The site on this nucleotidyltransferase domain-containing protein from Bacteroidota posed a mixed chemical problem: a binder had to cover aromatic and aliphatic side chains on helices while also accommodating the acids and backbone of neighbouring strands.

Target sequence: MNNIISSNIEKIRLFFEMHKIERAFIFGSAVTGEFNEESDLDFLVRFQPDLDPLEKGELWWNLHDKLRDFFNREIDIVTENSLKNPYFIEELNETKELIYEKQD

Starting nanobody (VHH), numbered sequentially rather than by an antibody scheme: DVQLVESGGGLVQPGGSLRLSCAASGRTFSIDVMGWFRQAPGKEREFIGAIMVIGGFKYYALSEYGRFTISRDNSKNTLYLQMNSLRPEDTAVYYCAASEGFPGPSAELYDYWGQGTLVTVSS

Modelled complex:
């Protein structure tokens, strides 16, 4: 786990909990080792079930804003249901790291 | 299926303004996000910004701070890009895109694309 994530892991998990995230991964340069001060942070998230579209959008926007402010860098938040390309999904599944999962 | 058709491109002088439109039709009920990209000659597609179909929340690429505004008319199922204070470096083909889910700025994750509309900023 990249040091920028591991050093802030409790704050990151709180952000996800407060925004009704069911599970979240990091991926991209933060996992593959090419990470530097100019790199984006890429998160793959799944929202809790049964959220209406308006609430989901508000939570996504606010989460993005909070993470961008906290890390002071570009933040990409991708929802799992936007993933359609099977080759991209396969590559992502090989490199992603789980950082948050809501406990039942 | 979803069809996206851009319009409103053309020639404009530096410092000018232009409003692009993107009409969406077809099975649009599953679309969560619509966005704008652009591609200058010899460059990769660049994210401009996106809007959530329900709720109207917007986010923009940091590089586009302040000059461009995204909006959407739900009754016409039409996405807009208002471009102000245009510069020659804004010359590009502008693309409308749409997706299920929230793909962020990643062009490869958008499901549907328009054909593009050319904007030329030249004195």
């Amino acid at each position: 786990m990249n040091n920028i994530i591991s050093s802030n892991i409790e704050k990151i998990r709180l952000f996800f909990e407060m925004h009704k995230i069911e599970r979240a991964f990091i991926f991209g340069s933060a996992v593959t080792g090419e990470f530097n001060e100019e790199s984006d942070l890429d998160f793959l998230v799944r929202f809790q079930p049964d959220l209406d579209p308006l609430e989901k959008g508000e939570l996504w926007w606010n989460l993005h804003d909070k993470l961008r402010d906290f890390f002071n860098r570009e933040i990409d938040i991708v929802t799992e249901n936007s993933l359609k390309n099977p080759y991209f999904i396969e590559e992502l599944n090989e490199t992603k790291e789980l950082i948050y999962e809501k406990q039942d | 299926d979803v069809q996206l058709v851009e319009s409103g491109g053309g020639l404009v002088q530096p410092g000018g303004s232009l409003r692009l439109s993107c009409a969406a039709s077809g099975r649009t009920f599953s679309i969560d996000v619509m966005g704008w990209f652009r591609q200058a000659p010899g460059k990769e597609r660049e994210f401009i910004g996106a809007i959530m179909v329900i709720g109207g929340f917007k986010y923009y690429a940091l590089s586009e701070y302040g000059r461009f505004t995204i909006s959407r008319d739900n009754s016409k199922n039409t996405l807009y890009l208002q471009m102000n204070s245009l510069r020659p470096e804004d010359t590009a083909v502008y693309y409308c895109a749409a997706s299920e889910g929230f793909p962020g700025p990643s062009a490869e994750l958008y499901d549907y694309w328009g054909q593009g509309t050319l904007v030329t900023v030249s004195s």

Every structure, and every judgement of whether a swap helped, hurt or preserved binding, was computed rather than measured. The starting design served as the first lead.

The I54W variant was predicted to be a worse binder than the starting design. In CDR2, Ile54 had rested against target Pro53 and Leu54. The tryptophan could not be placed reliably, perhaps because it was too bulky.

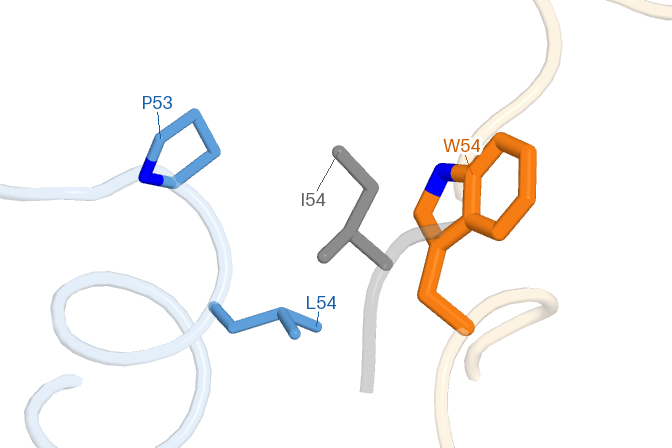
I54W beside target Pro53 and Leu54, with the old side chain gray, the new one orange and target residues blue. Dashes in these pictures mark polar contacts in a single prediction; only those that persist from model to model count as bonds in the text.

S106R, in CDR3, was computed to enhance affinity and became the current lead. The serine had no consistent partner, whereas arginine reached target Phe27 and Phe88 and formed salt bridges with Asp42 and Asp76. Either reach or charge could have helped.

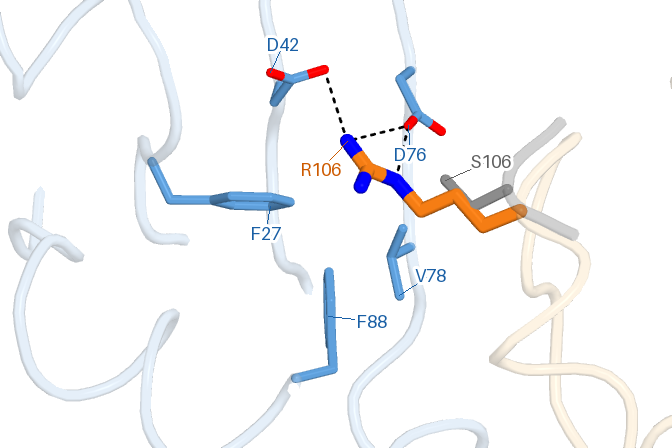
S106R with target Phe27, Asp42, Asp76 and Phe88.

With P105K added, predicted affinity rose sharply, and the current lead now carried both swaps. The CDR3 proline had simply leaned on target Asp76. Lysine kept that contact, paired with target Glu74 and hydrogen-bonded to the Ile75 backbone, while its own backbone bonded to Asp76. These gains apparently outweighed the nearby positive charge of target Arg68.

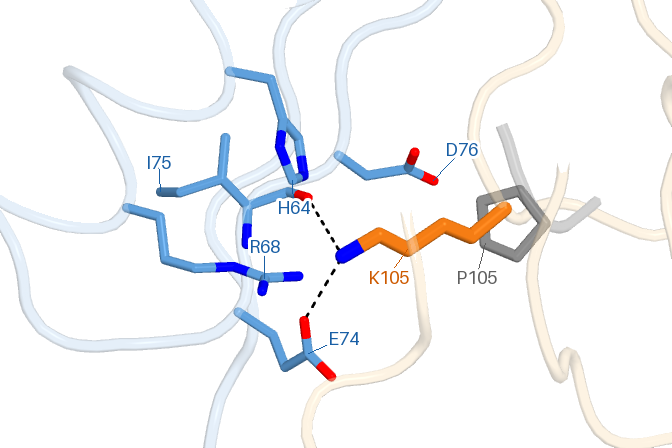
P105K with target Arg68, Glu74, Ile75 and Asp76.

F57Y+P103L yielded a much looser modelled binder. In CDR2, tyrosine kept the phenylalanine's contacts with target Glu58 and Trp61 but lost Gly57. In CDR3, Leu103 only grazed the target, as proline had, and Lys105 lost its bond to target Ile75. Neither swap could be blamed alone.

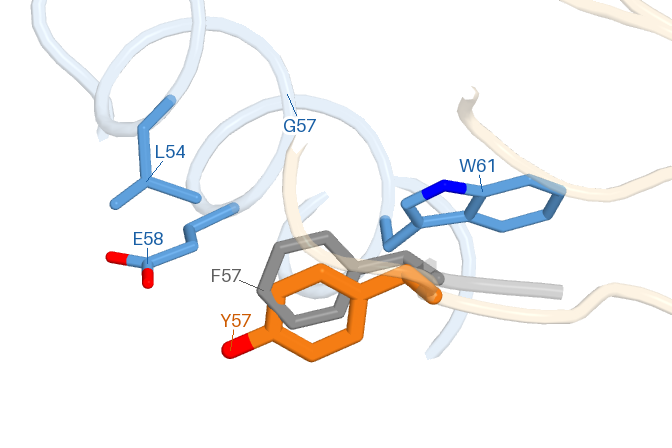
F57Y with target Gly57, Glu58 and Trp61.

F57G weakened predicted binding. Removing the ring gave up packing on target Gly57, Glu58 and Trp61, and the backbone of binder Lys58 lost its hydrogen bond to Trp61. The ring probably helped seat CDR2 on this helix.

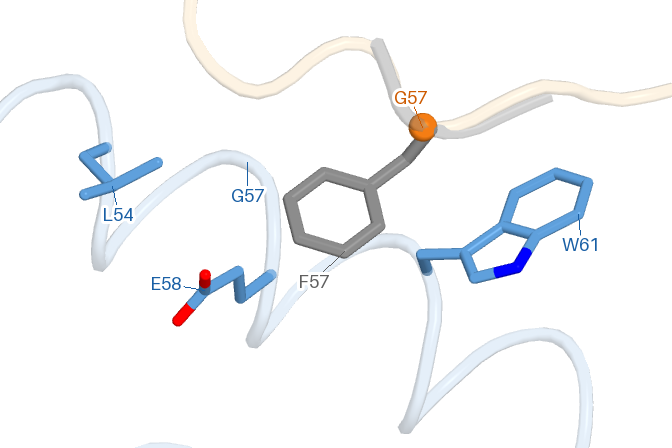
F57G with target Gly57, Glu58 and Trp61.

The F57W+R106V variant was expected to bind far more weakly than the current lead. Tryptophan kept the helix contacts and added target Leu54, but valine retained only target Phe88, losing Phe27 and both salt bridges. That pointed toward the shortened side chain, although the pairing left the cause open.

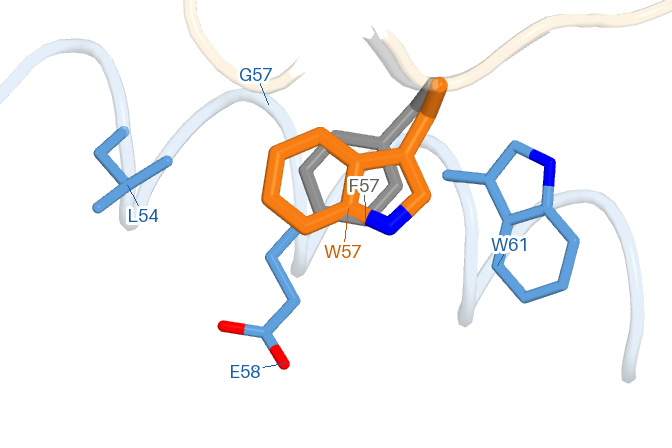
F57W with target Leu54, Gly57, Glu58 and Trp61.

The P103N+R106Y variant was a much worse binder in the prediction. Asn103 stayed as peripheral as proline. Tyr106 packed broadly, including on target Phe27 and Phe88, but offered a hydrogen bond to Asp42 in place of the salt bridges. Binder Lys105 also lost target Glu74 and Ile75, suggesting a disturbed loop.

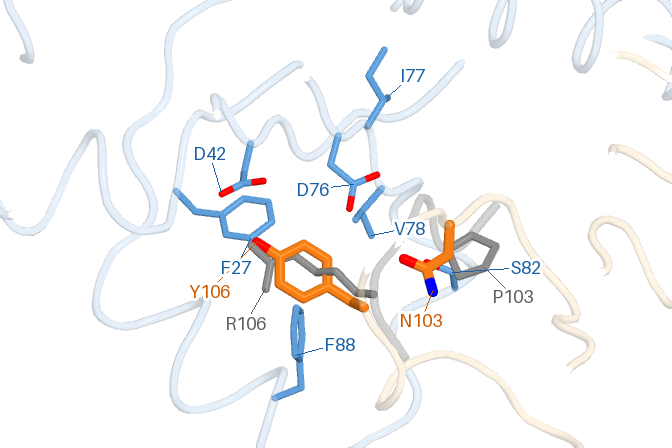
P103N+R106Y with target Phe27, Asp42, Asp76, Ile77 and Phe88.

I54G was computed to reduce affinity severely. Glycine hardly reached target Pro53 and Leu54, and binder Phe57 lost its helix packing too. Given the tryptophan result, a medium-sized side chain seemed to suit this spot.

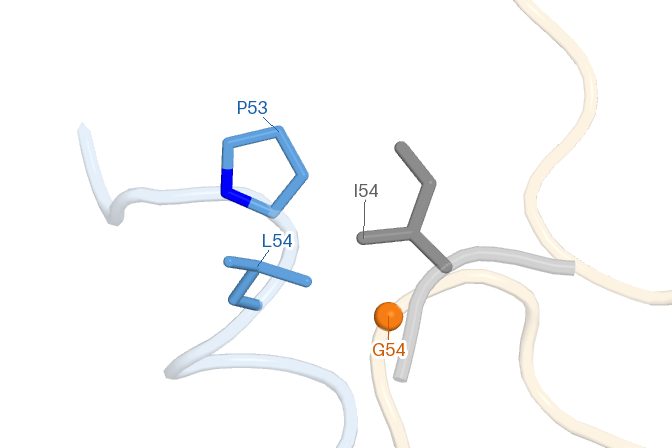
I54G with target Pro53 and Leu54.

With G104R+E108V, both in CDR3, expected affinity fell steeply. Arg104, like glycine, only brushed the target, while Val108 packed on target Asn85 and Phe88 without the former backbone bond to Asn85. Binder Phe102 lost its backbone pairing with target Thr79, possibly because the loop needed glycine's flexibility.

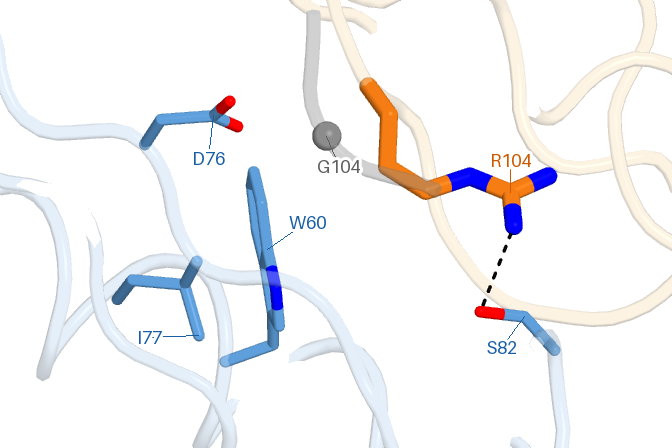
G104R with target Trp60, Asp76 and Ile77.

F57W+F102H gave a looser predicted binder. In CDR3, Phe102 had nestled among target Phe47, Lys56, Gly57, Trp60 and Thr79. The smaller, more polar histidine kept only Trp60 and Thr79, and binder Trp57 lost target Gly57, so both swaps may have cost packing.

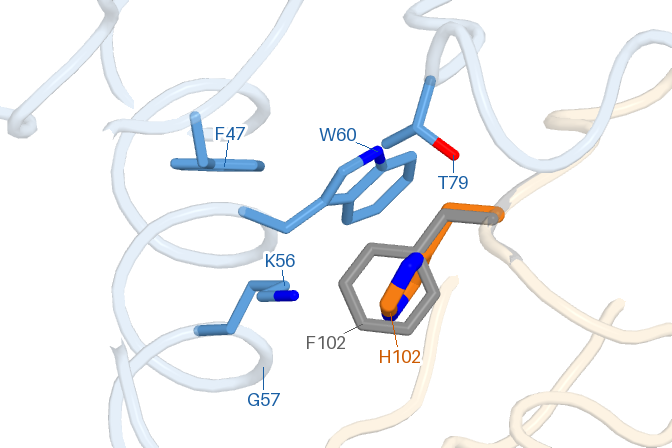
F102H with target Phe47, Lys56, Trp60 and Thr79.

L109R weakened modelled binding. This CDR3 leucine had covered target Val78, Leu83 and Phe88. Arginine traded Leu83 for Phe27 and bridged to Asp76, but binder Arg106 lost target Phe27 and Asp42, as though the two arginines competed for one patch.

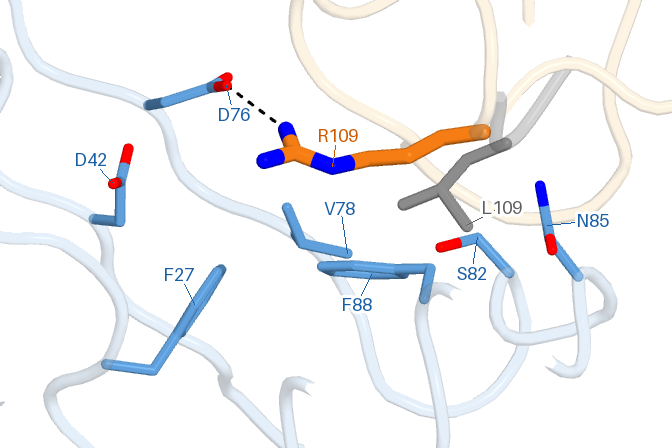
L109R with target Phe27, Asp42, Asp76 and Val78.

The L109F variant was expected to bind about as tightly as the current lead and was not kept. Phenylalanine preserved the leucine's hydrophobic contacts and added target Phe27, while binder Arg106 lost its bridge to target Asp76 and its packing on Phe88. Gains and losses plausibly cancelled.

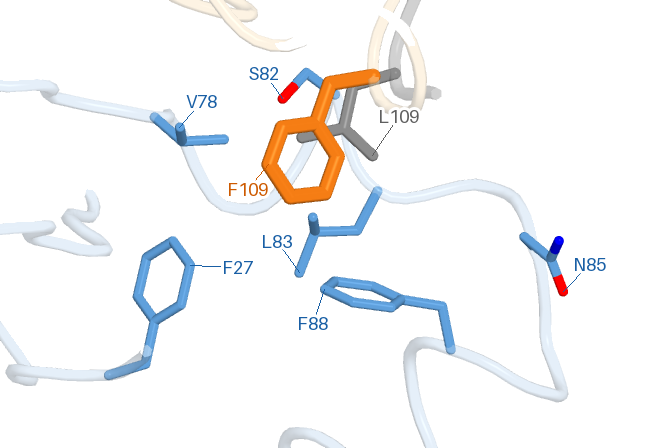
L109F with target Phe27, Val78, Leu83 and Phe88.

The F102E variant was predicted to be a poorer binder. Glutamate formed a salt bridge with target Lys56, but gave up packing on Phe47, Gly57 and Trp60 and the backbone pairing with Thr79. A charge pair seemed an inadequate substitute for the ring.

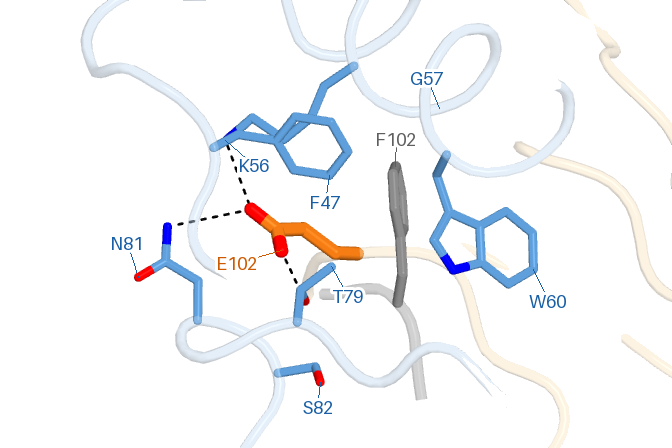
F102E with target Phe47, Lys56, Trp60 and Thr79.

R106G was computed to lower affinity. Glycine merely skimmed target Asp76, and the arginine's aromatic contacts and salt bridges were gone, much as with the original serine.

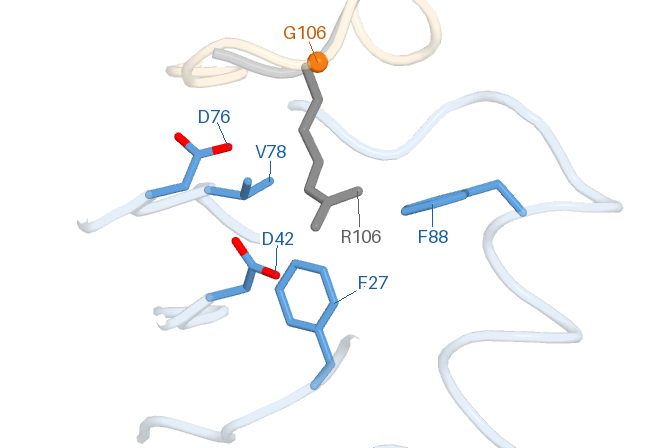
R106G with target Phe27, Asp42, Asp76 and Phe88.

With G101Y, predicted affinity dropped sharply. The CDR3 glycine had made only glancing contact, whereas tyrosine lay against target Asn81, Ser82 and Lys84. Binder Glu100 and Asp111 lost contacts with that lysine, hinting at crowding, though the contacts did not explain so large a drop.

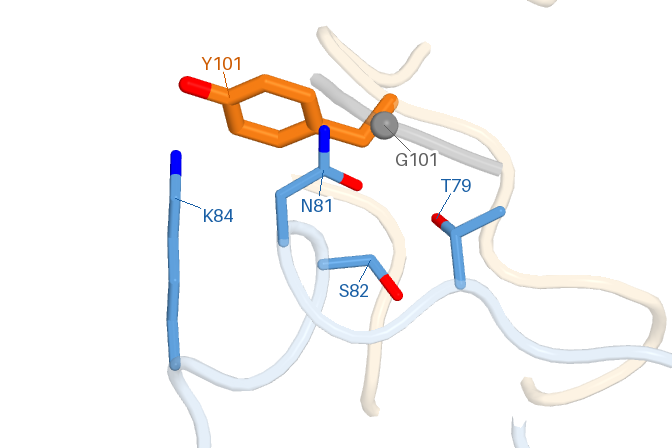
G101Y with target Asn81, Ser82 and Lys84.

F102W yielded a looser binder in the model. Tryptophan held the backbone pairing with target Thr79 but lost Phe47, Gly57 and the bond to Ser82, suggesting that the larger ring fitted less well.

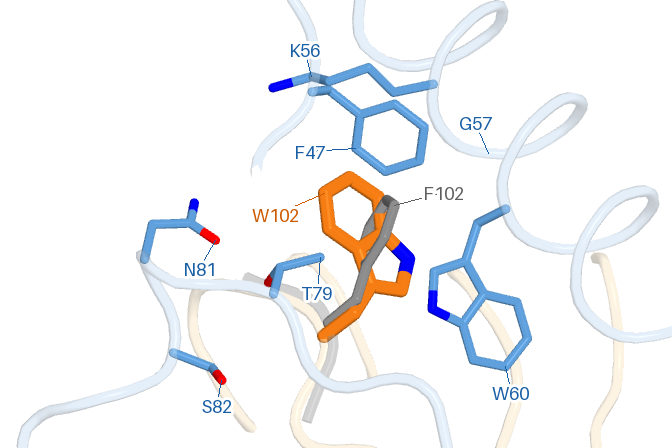
F102W with target Phe47, Gly57, Trp60 and Thr79.

F57Y+R106M left predicted binding essentially unchanged and was not carried forward. Tyrosine retained the phenylalanine's contacts this time. Methionine made no salt bridges but lay on target Phe27, Val78 and Phe88. Unless the tyrosine compensated, a long, flexible side chain at binder position 106 could apparently serve without a charge.

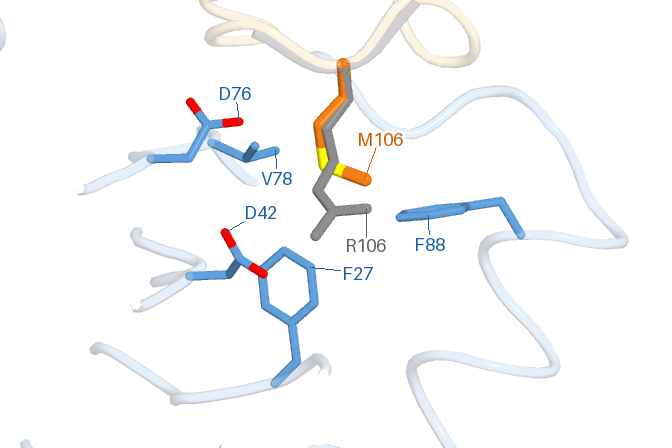
R106M with target Phe27, Val78 and Phe88.

The G101T+E108L variant was expected to bind more tightly and became the current lead. Unlike glycine, Thr101 packed on target Asn81 and Ser82 and hydrogen-bonded to Ser82. Leu108 scarcely met target Asn85, giving up the glutamate's backbone bond there and its Phe88 contact. The threonine offered the visible gain, but neither swap was tested alone.

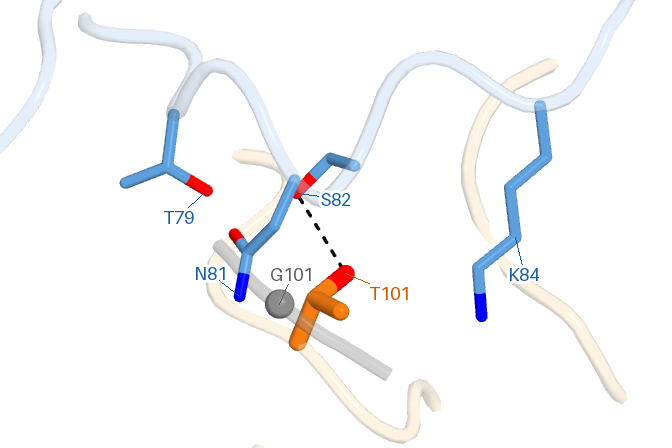
G101T with target Thr79, Asn81, Ser82 and Lys84.

The best design overall carried G101T+P105K+R106-position swap S106R and E108L, and was predicted to bind far better than the start, with a confidently modelled interface.

Final sequence: DVQLVESGGGLVQPGGSLRLSCAASGRTFSIDVMGWFRQAPGKEREFIGAIMVIGGFKYYALSEYGRFTISRDNSKNTLYLQMNSLRPEDTAVYYCAASETFPGKRALLYDYWGQGTLVTVSS

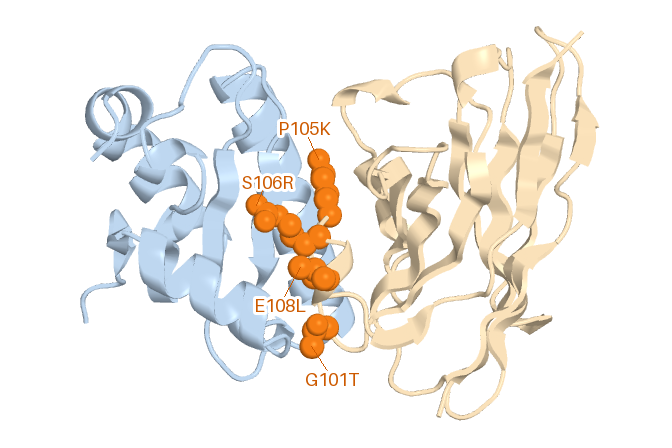
The final complex, with the target pale blue, the binder pale orange and side chains that differ from the start as orange spheres.

The predictions favored a hydrophobic core of contacts: binder Ile54 on target Pro53 and Leu54, an aromatic ring at binder position 57 against target Trp61, binder Phe102 beside target Trp60 with its backbone paired to Thr79, and leucine or phenylalanine at binder position 109 over target Val78 and Phe88. Binder Lys105, engaging target Glu74 and the adjoining strand, gave the largest predicted gain. Position 106 did best with a long, flexible side chain reaching target Phe27 and Phe88, and a small polar threonine at binder position 101 was favored together with Leu108.

They argued against glycine at binder positions 54, 57 and 106, bulky rings at 54 and 101, replacing Phe102, and a second arginine at 109. Changes to binder Pro103 or Gly104, and valine or tyrosine at 106, also fared badly, though each was seen only alongside another swap.